Mutating a minibinder against a Lactobacillaceae DUF1048 protein

The target was a DUF1048 domain-containing protein from Lactobacillaceae.

Target sequence: MKISWKKMREDKKWYRDYQAKEKELPETYQTAIKALDAYLMQFWGTDEFMNLLDDMLAIFQENASENVPINALVGDDPVAFADELLAQYQQATWMRKQQDKLRNAFKALKS

Starting binder sequence: EESAREAFRGLSEDALRRMPRPELVRLYVRFRMILRMLQRRLAEDAAPDPALEDLIAALSYYIRRMKYLIKYSPQ

Computed backbone of the complex, before any changes:
């Protein structure tokens, strides 16, 4: 697989933009999301992982704007919170694969 | 869509109110993730899909209810 210089620059810019949005969060939220980033980044496998991080940020932004305490959102176990994000991302990807299988089966019938 | 429909099975306002907080937060996160994935799919397909829009509306309703309970039931 060849590494594109353009792709690397775009990924670096994406992550900088993501971090800039994190800095707009209240301090307790910033502490939490940075710790979650450190844990979650170890599971980065594809560009779809950017969607996982964006979804987490959106959840944090909305709850911060509604003055929800960070502990009320994340709960007693931050690993359990992070694992739920990972599980839903993996389930959605698996579901998309099953949907594609179904569509492909019907394409064979029409041809 | 089947996963989204299964997520609604047995769900009610009373079930949410009785749910232990760790379960409520996990369900909220689950629904938020499903919603965002469906919204990305809707944006990708360019064509209207009324069934997908109905699922998004149902998810949005329950997300609003769970957010209220999380905010005002901090146990």
């Amino acid at each position: 697989m060849k590494i594109s210089w353009k792709k690397m620059r775009e990924d670096k810019k994406w992550y900088r933009d993501y971090q800039a949005k994190e800095k707009e969060l209240p301090e307790t939220y910033q502490t939490a999301i940075k710790a979650l980033d450190a844990y979650l980044m170890q599971f980065w496998g594809t560009d779809e992982f950017m969607n996982l991080l964006d979804d987490m940020l959106a959840i944090f932004q909305e709850n911060a704007s509604e003055n929800v305490p960070i502990n009320a959102l994340v709960g007693d176990d931050p690993v359990a919170f992070a694992d739920e994000l990972l599980a839903q991302y993996q389930q959605a990807t698996w579901m998309r694969k099953q949907q594609d299988k179904l569509r492909n089966a019907f394409k064979a019938l029409k041809s | 869509e089947e996963s989204a429909r299964e997520a609604f099975r047995g769900l009610s306002e009373d079930a949410l109110r009785r749910m232990p907080r760790p379960e409520l937060v996990r369900l909220y996160v689950r629904f938020r993730m499903i919603l965002r994935m469906l919204q990305r799919r809707l944006a990708e397909d360019a064509a209207p899909d009324p069934a997908l829009e109905d699922l998004i509306a149902a998810l949005s309703y329950y997300i609003r209810r769970m957010k209220y309970l999380i905010k005002y039931s901090p146990q």

All complex structures and binding effects were computed, not measured.

1. The binder mutations R21H/E53A/K67R were predicted to be advantageous and gave a new running best. Where R21 had only grazed target A72, H21 packed against it and hydrogen-bonded to its backbone. R67 kept the salt bridge to target E62, lost the one to E66 and leaned on N63. Binder position 53 made no steady contact either way. The added hydrogen bond may have helped, but no mutation was isolated.

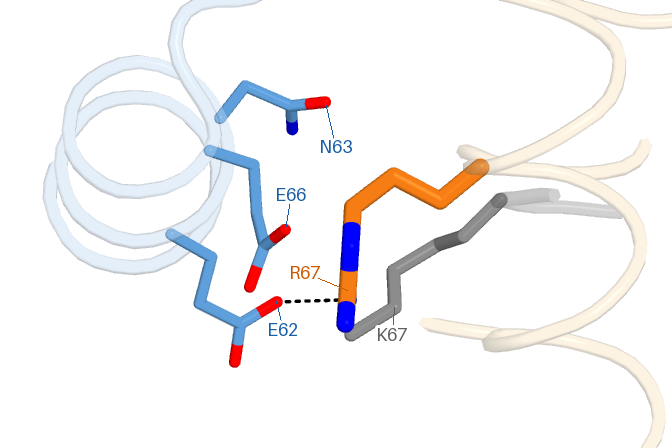
K67R is shown with the old side chain gray, the new one orange, and target E62, N63 and E66 blue. Throughout, dashed lines are the polar contacts of just the one model drawn; the text follows the consensus of the predictions, so the two can differ.

2. R30E/M37G/R40Y/I70L was computed to be strongly unfavorable, and the binder could not be placed reliably. In the running best, R30 and R40 formed salt bridges with target E84 and D55, M37 brushed the surface, and I70 rested on target A72. Removing both arginines while adding an acid probably spoiled the charge match.

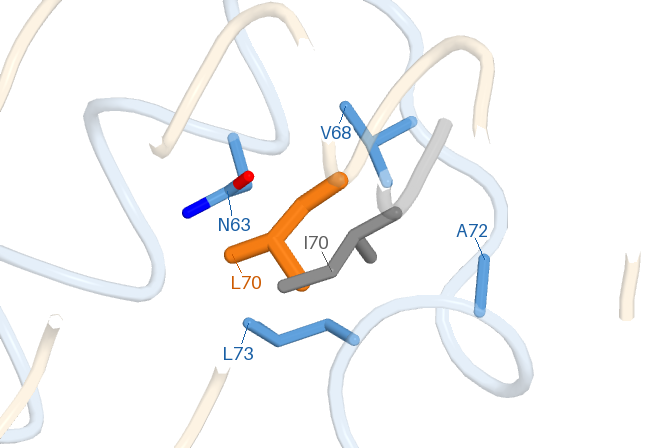
I70L is shown with target N63, V68, A72 and L73.

3. H21R/V29S/R32P/R36M was predicted to be severely damaging, leaving no dependable pose. Binder V29 had packed on target F81, E84 and L85, while R32 and R36 had paired with target E62 and D55. Serine suits a largely hydrophobic patch poorly and proline disrupts helices, so either could have contributed, as could undoing H21.

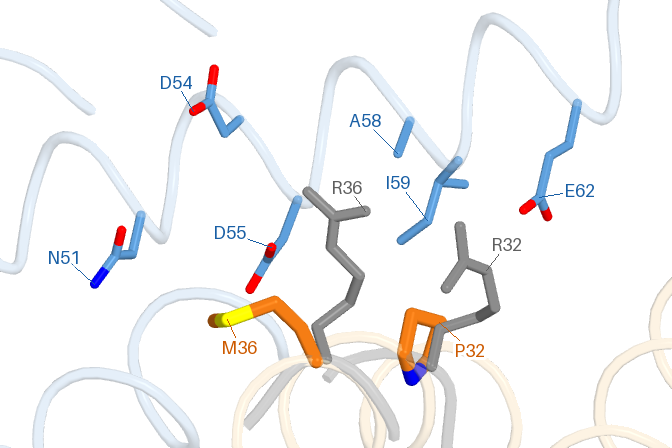
R36M and R32P are overlaid on the earlier pose beside target D55, I59 and E62.

4. Y28T/R32Y/M33H/R36K was computed to be highly unfavorable. Binder Y28 had hydrogen-bonded to target N63 and packed on I59 and L73, and binder M33 had lain against target D55, L85 and Q88. The new contacts could not be established, but disturbing this packing along with two salt-bridging arginines was plausibly too much.

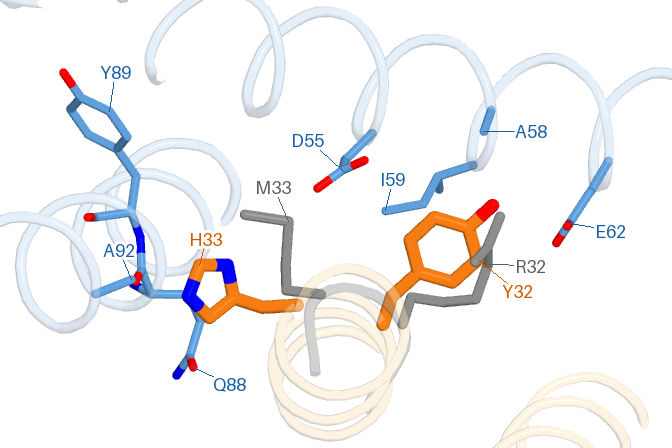
M33H and R32Y are overlaid on the earlier pose near target D55, I59, E62 and Q88.

5. R32T/R40Q/R67K/I70V was predicted to be tolerated, with no clear gain, so the running best stayed. T32 still packed on target I59 without bridging to E62, and Q40 let go of target N51 and D55. K67 paired with target E62 and E66, while V70 only skimmed the surface. The salt bridges from R32 and R40 therefore looked dispensable, at least in this combination.

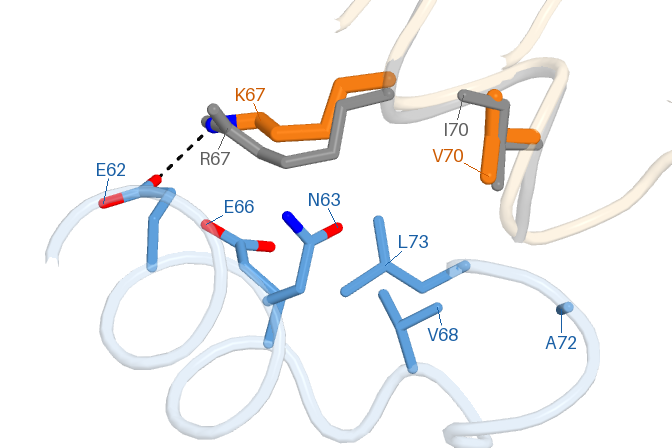
R67K and I70V appear with target E62, E66, A72 and L73.

6. R26M/R30E/R40L was predicted to be very damaging and yielded no trustworthy complex. Binder R26 had hardly touched target E84, whereas R30 and R40 had both made salt bridges. As in step 2, a glutamate replaced the arginine facing target E84, suggesting repulsion between the acids.

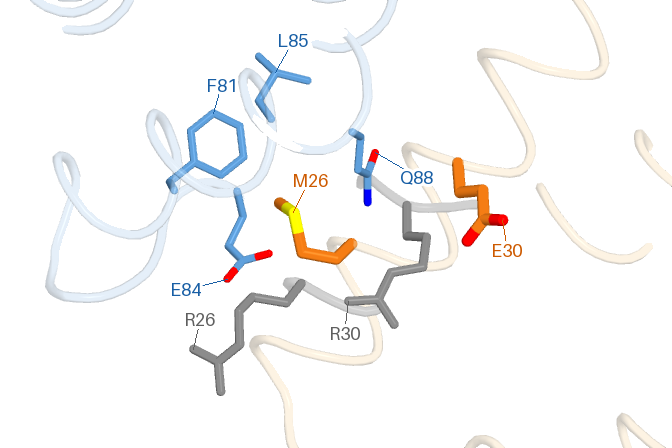
R26M and R30E appear with target F81, E84, L85 and Q88.

7. R26N/R36G/E44A/K71F was computed to be strongly unfavorable, with no settled binding mode. Binder R26 and E44 had offered little contact, but R36 had bridged to target D55, and K71 had hydrogen-bonded to the backbone of target E66 and packed on V68. Phenylalanine cannot donate that bond, and glycine may have loosened the helix.

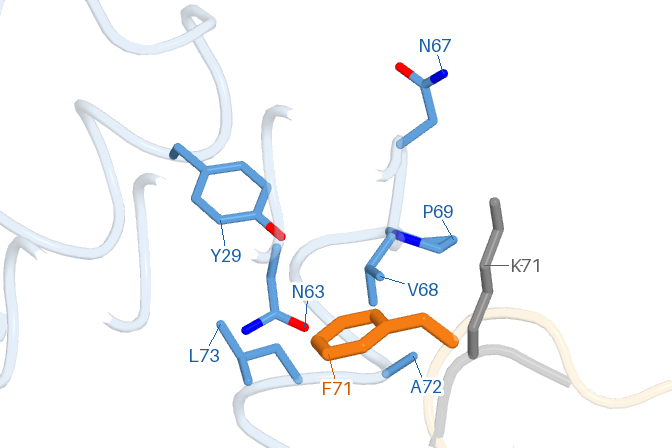
K71F is overlaid on the earlier pose among target N67, V68 and P69.

8. V29I/Y68R was computed to be favorable and became the running best. Like the valine, I29 sat against target F81, E84 and L85, and its extra carbon may have filled that patch better. Binder position 68 had no steady contact before or after, although an indirect effect remained possible. Elsewhere, R67 gained packing on target E62, and Y28 lost its contact with target I59.

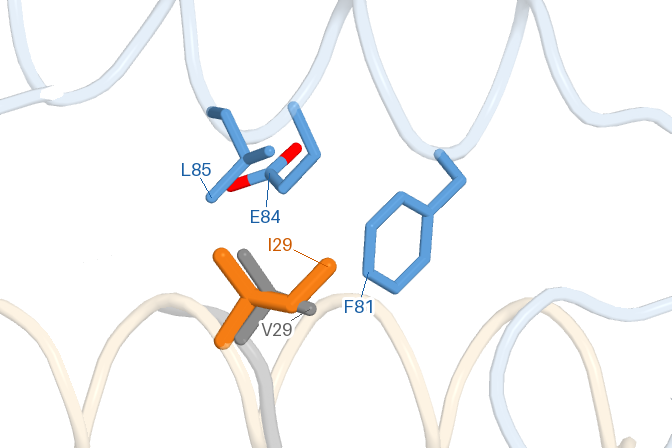
V29I is shown against target F81, E84 and L85.

9. R26K/R32A, predicted to be advantageous, was carried forward. K26 packed on target E84 as the arginine had. A32 retained contact with target I59 but gave up the salt bridge to E62 and a hydrogen bond to the A58 backbone. Binder R36, R67 and K71 gained packing on target A58, V68 and N67, respectively, so a smaller side chain may have let the helices settle more closely.

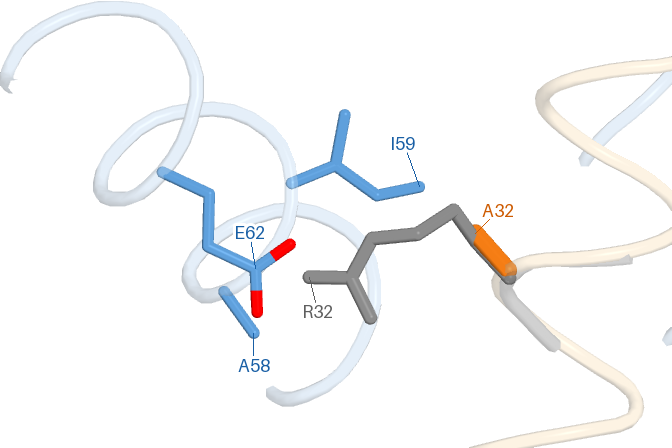
R32A is shown beside target A58, I59 and E62.

10. R30E/R36E was predicted to be severely damaging, and no reliable pose emerged. In the running best, R30 rested on target Q88, while R36 packed on target D55 and A58 and formed a salt bridge with D55. Reversing both charges probably set the binder against this acidic face.

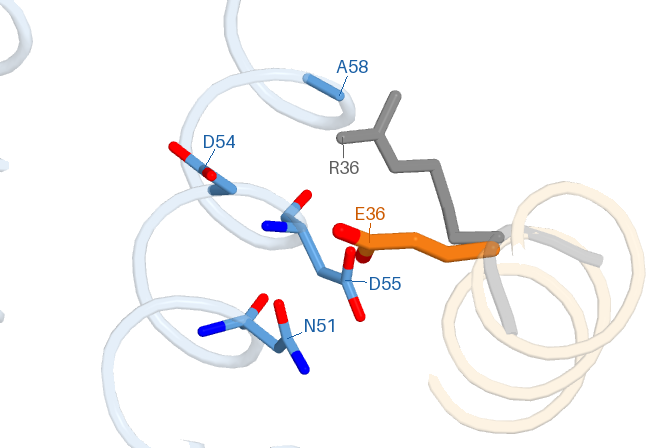
R36E is overlaid on the earlier pose near target N51, D54, D55 and A58.

11. Y28I/R30Y was computed to be highly unfavorable, leaving the binder's placement uncertain. Y28 had hydrogen-bonded to target N63 and packed on L73, and isoleucine has neither its hydroxyl nor its reach. That loss could not be separated from the effect of replacing binder R30 beside target Q88.

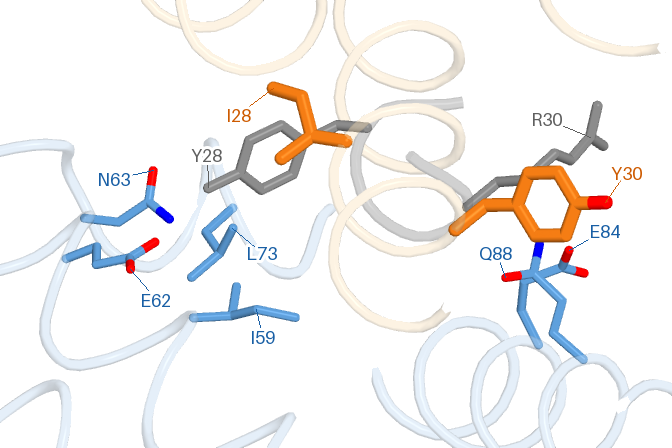
R30Y and Y28I appear with target N63, L73, E84 and Q88.

12. H21F/R30K/R36P/Q75N was predicted to be very damaging, with no credible complex to inspect. Binder H21 and Q75 had hydrogen-bonded to the target backbone at A72 and N71. R30K and Q75N were chemically mild, so likelier causes were the helix-breaking proline and phenylalanine's inability to replace the histidine's bond.

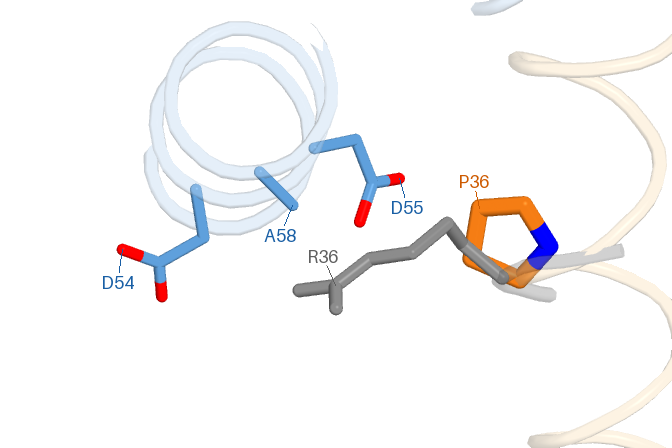
R36P is shown with target D54, D55 and A58.

13. R36Y/M37G/Y72E/P74A was computed to be favorable and took over as the running best. Y36 preserved the packing on target D55 and A58 and exchanged the D55 salt bridge for a hydrogen bond to E62. A74 gained contact with target P69, while binder Q75 stopped packing on target A72. Neither G37 nor E72 engaged the target steadily. The new contacts of Y36 and A74 were plausible contributors, though neither was tested alone.

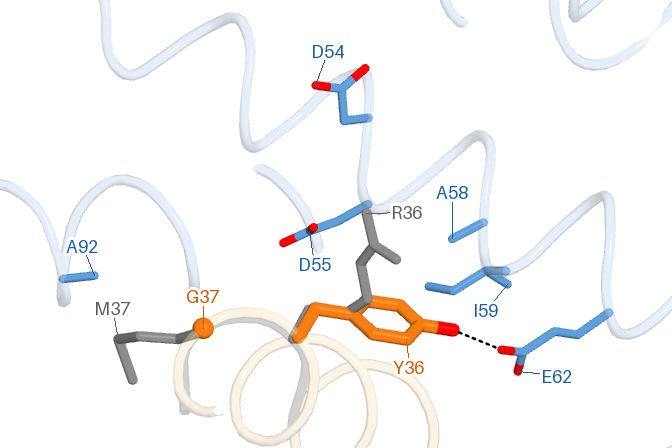
R36Y and M37G appear with target D55, A58, E62 and A92.

14. K26Q/R30E/R40T was predicted to be strongly damaging, and the binder had no well-defined pose. K26 had packed on target E84, and R30 and R40 had bridged to target E84 and D55. Since step 5 had tolerated the loss of R40, suspicion fell more on the charge changes facing E84.

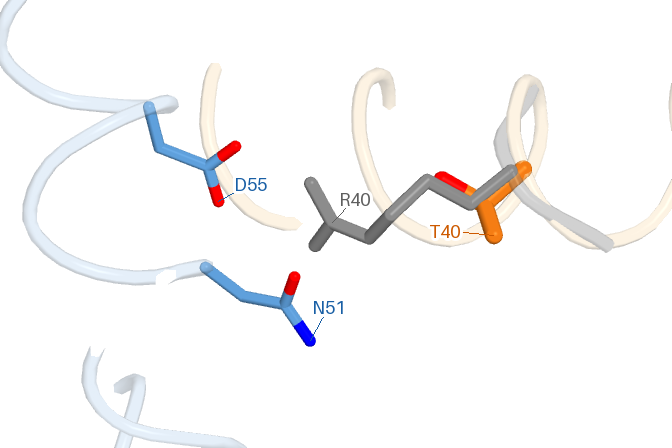
R40T is overlaid on the earlier pose beside target N51 and D55.

15. Y28F/Y36P/I70V/K71H was computed to be very unfavorable, giving no dependable structure. It removed the tyrosine hydroxyls directed at target N63 and E62, put proline in a helix, and replaced the lysine that reached the backbone of target E66. Any of these could have mattered, whereas I70V had passed in step 5.

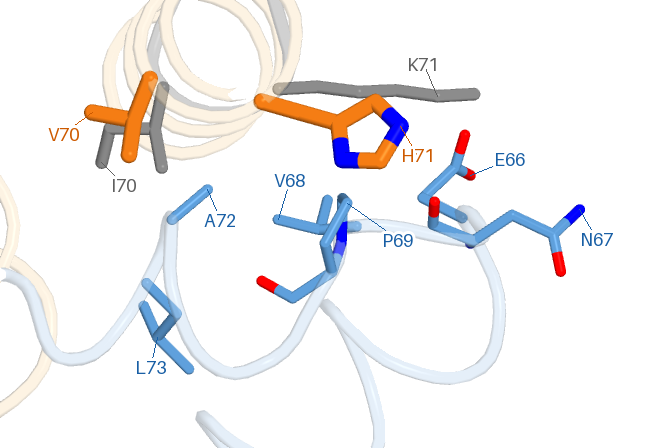
K71H and I70V are overlaid on the earlier pose near target E66, N67, V68 and A72.

16. R30E/R67E was predicted to be severely damaging, and its contacts could not be assigned. Binder R30 had paired with target E84, while R67 had paired with target E62 and also lain against N63, E66 and V68. Both attractions presumably became repulsions.

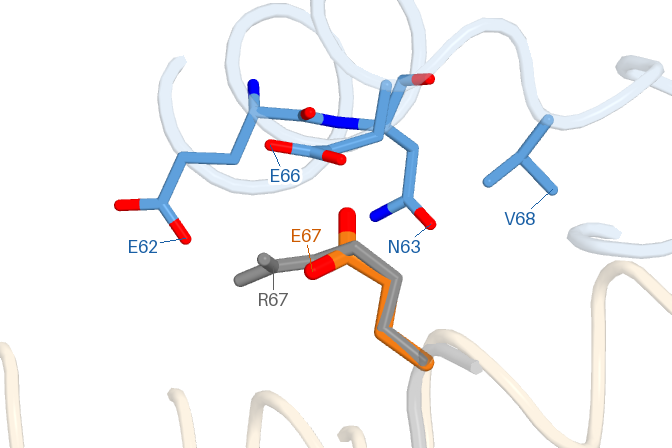
R67E is overlaid on the earlier pose among target E62, N63, E66 and V68.

17. R40Y/R64N was computed to be unfavorable, so the running best stood. Y40 lost the arginine's packing on target N51 and its salt bridge to D55, while binder position 64 made no steady contact either way. Those losses may explain the result, but step 5 had absorbed the same ones, so the surrounding sequence or the reduced positive charge may also have mattered.

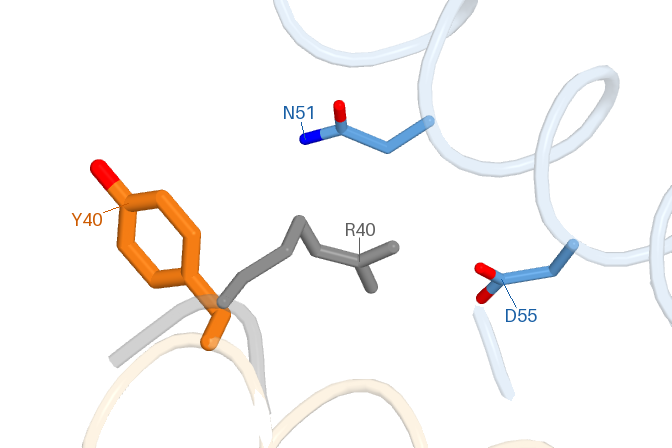
R40Y is shown with target N51 and D55.

The overall best came from step 13 and was predicted to be far more favorable than the start. It carried R21H/R26K/V29I/R32A/R36Y/M37G/E53A/K67R/Y68R/Y72E/P74A.

Final binder sequence: EESAREAFRGLSEDALRRMPHPELVKLYIRFAMILYGLQRRLAEDAAPDPALADLIAALSYYIRRMRRLIKESAQ

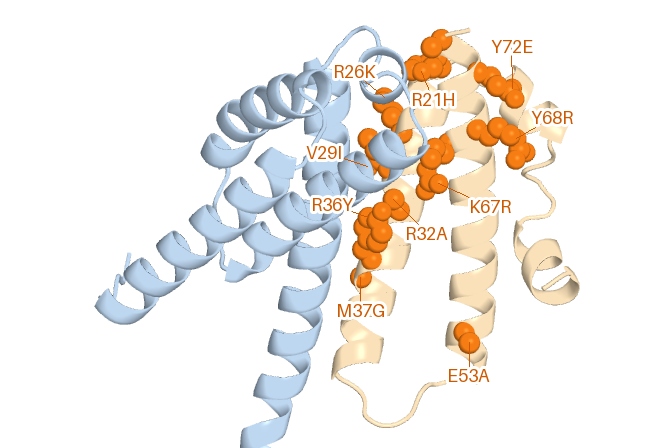
The final complex shows the target pale blue, the binder pale orange, and side chains differing from the start as orange spheres.

The predictions favored a packed hydrophobic center flanked by positive charge. On the binder's third helix, V25, I29 and M33 covered the target patch around F81, L85 and Y89, and a small residue at 32 sufficed against target I59. Tyrosines at 28 and 36 combined packing with hydrogen bonds to target N63 and E62. Binder R30, R40 and R67 met target E84, D55 and E62, while H21 and K71 hydrogen-bonded to the target backbone, and nonpolar I70 and A74 rested on target A72 and P69.

The predictions disfavored variants with acids at binder positions 30, 36 or 67, proline in the third helix, or replacements of Y28 or K71, although these always came with other mutations. Not every salt bridge needed preserving, since predicted binding improved in steps that gave up those at 32 and 36.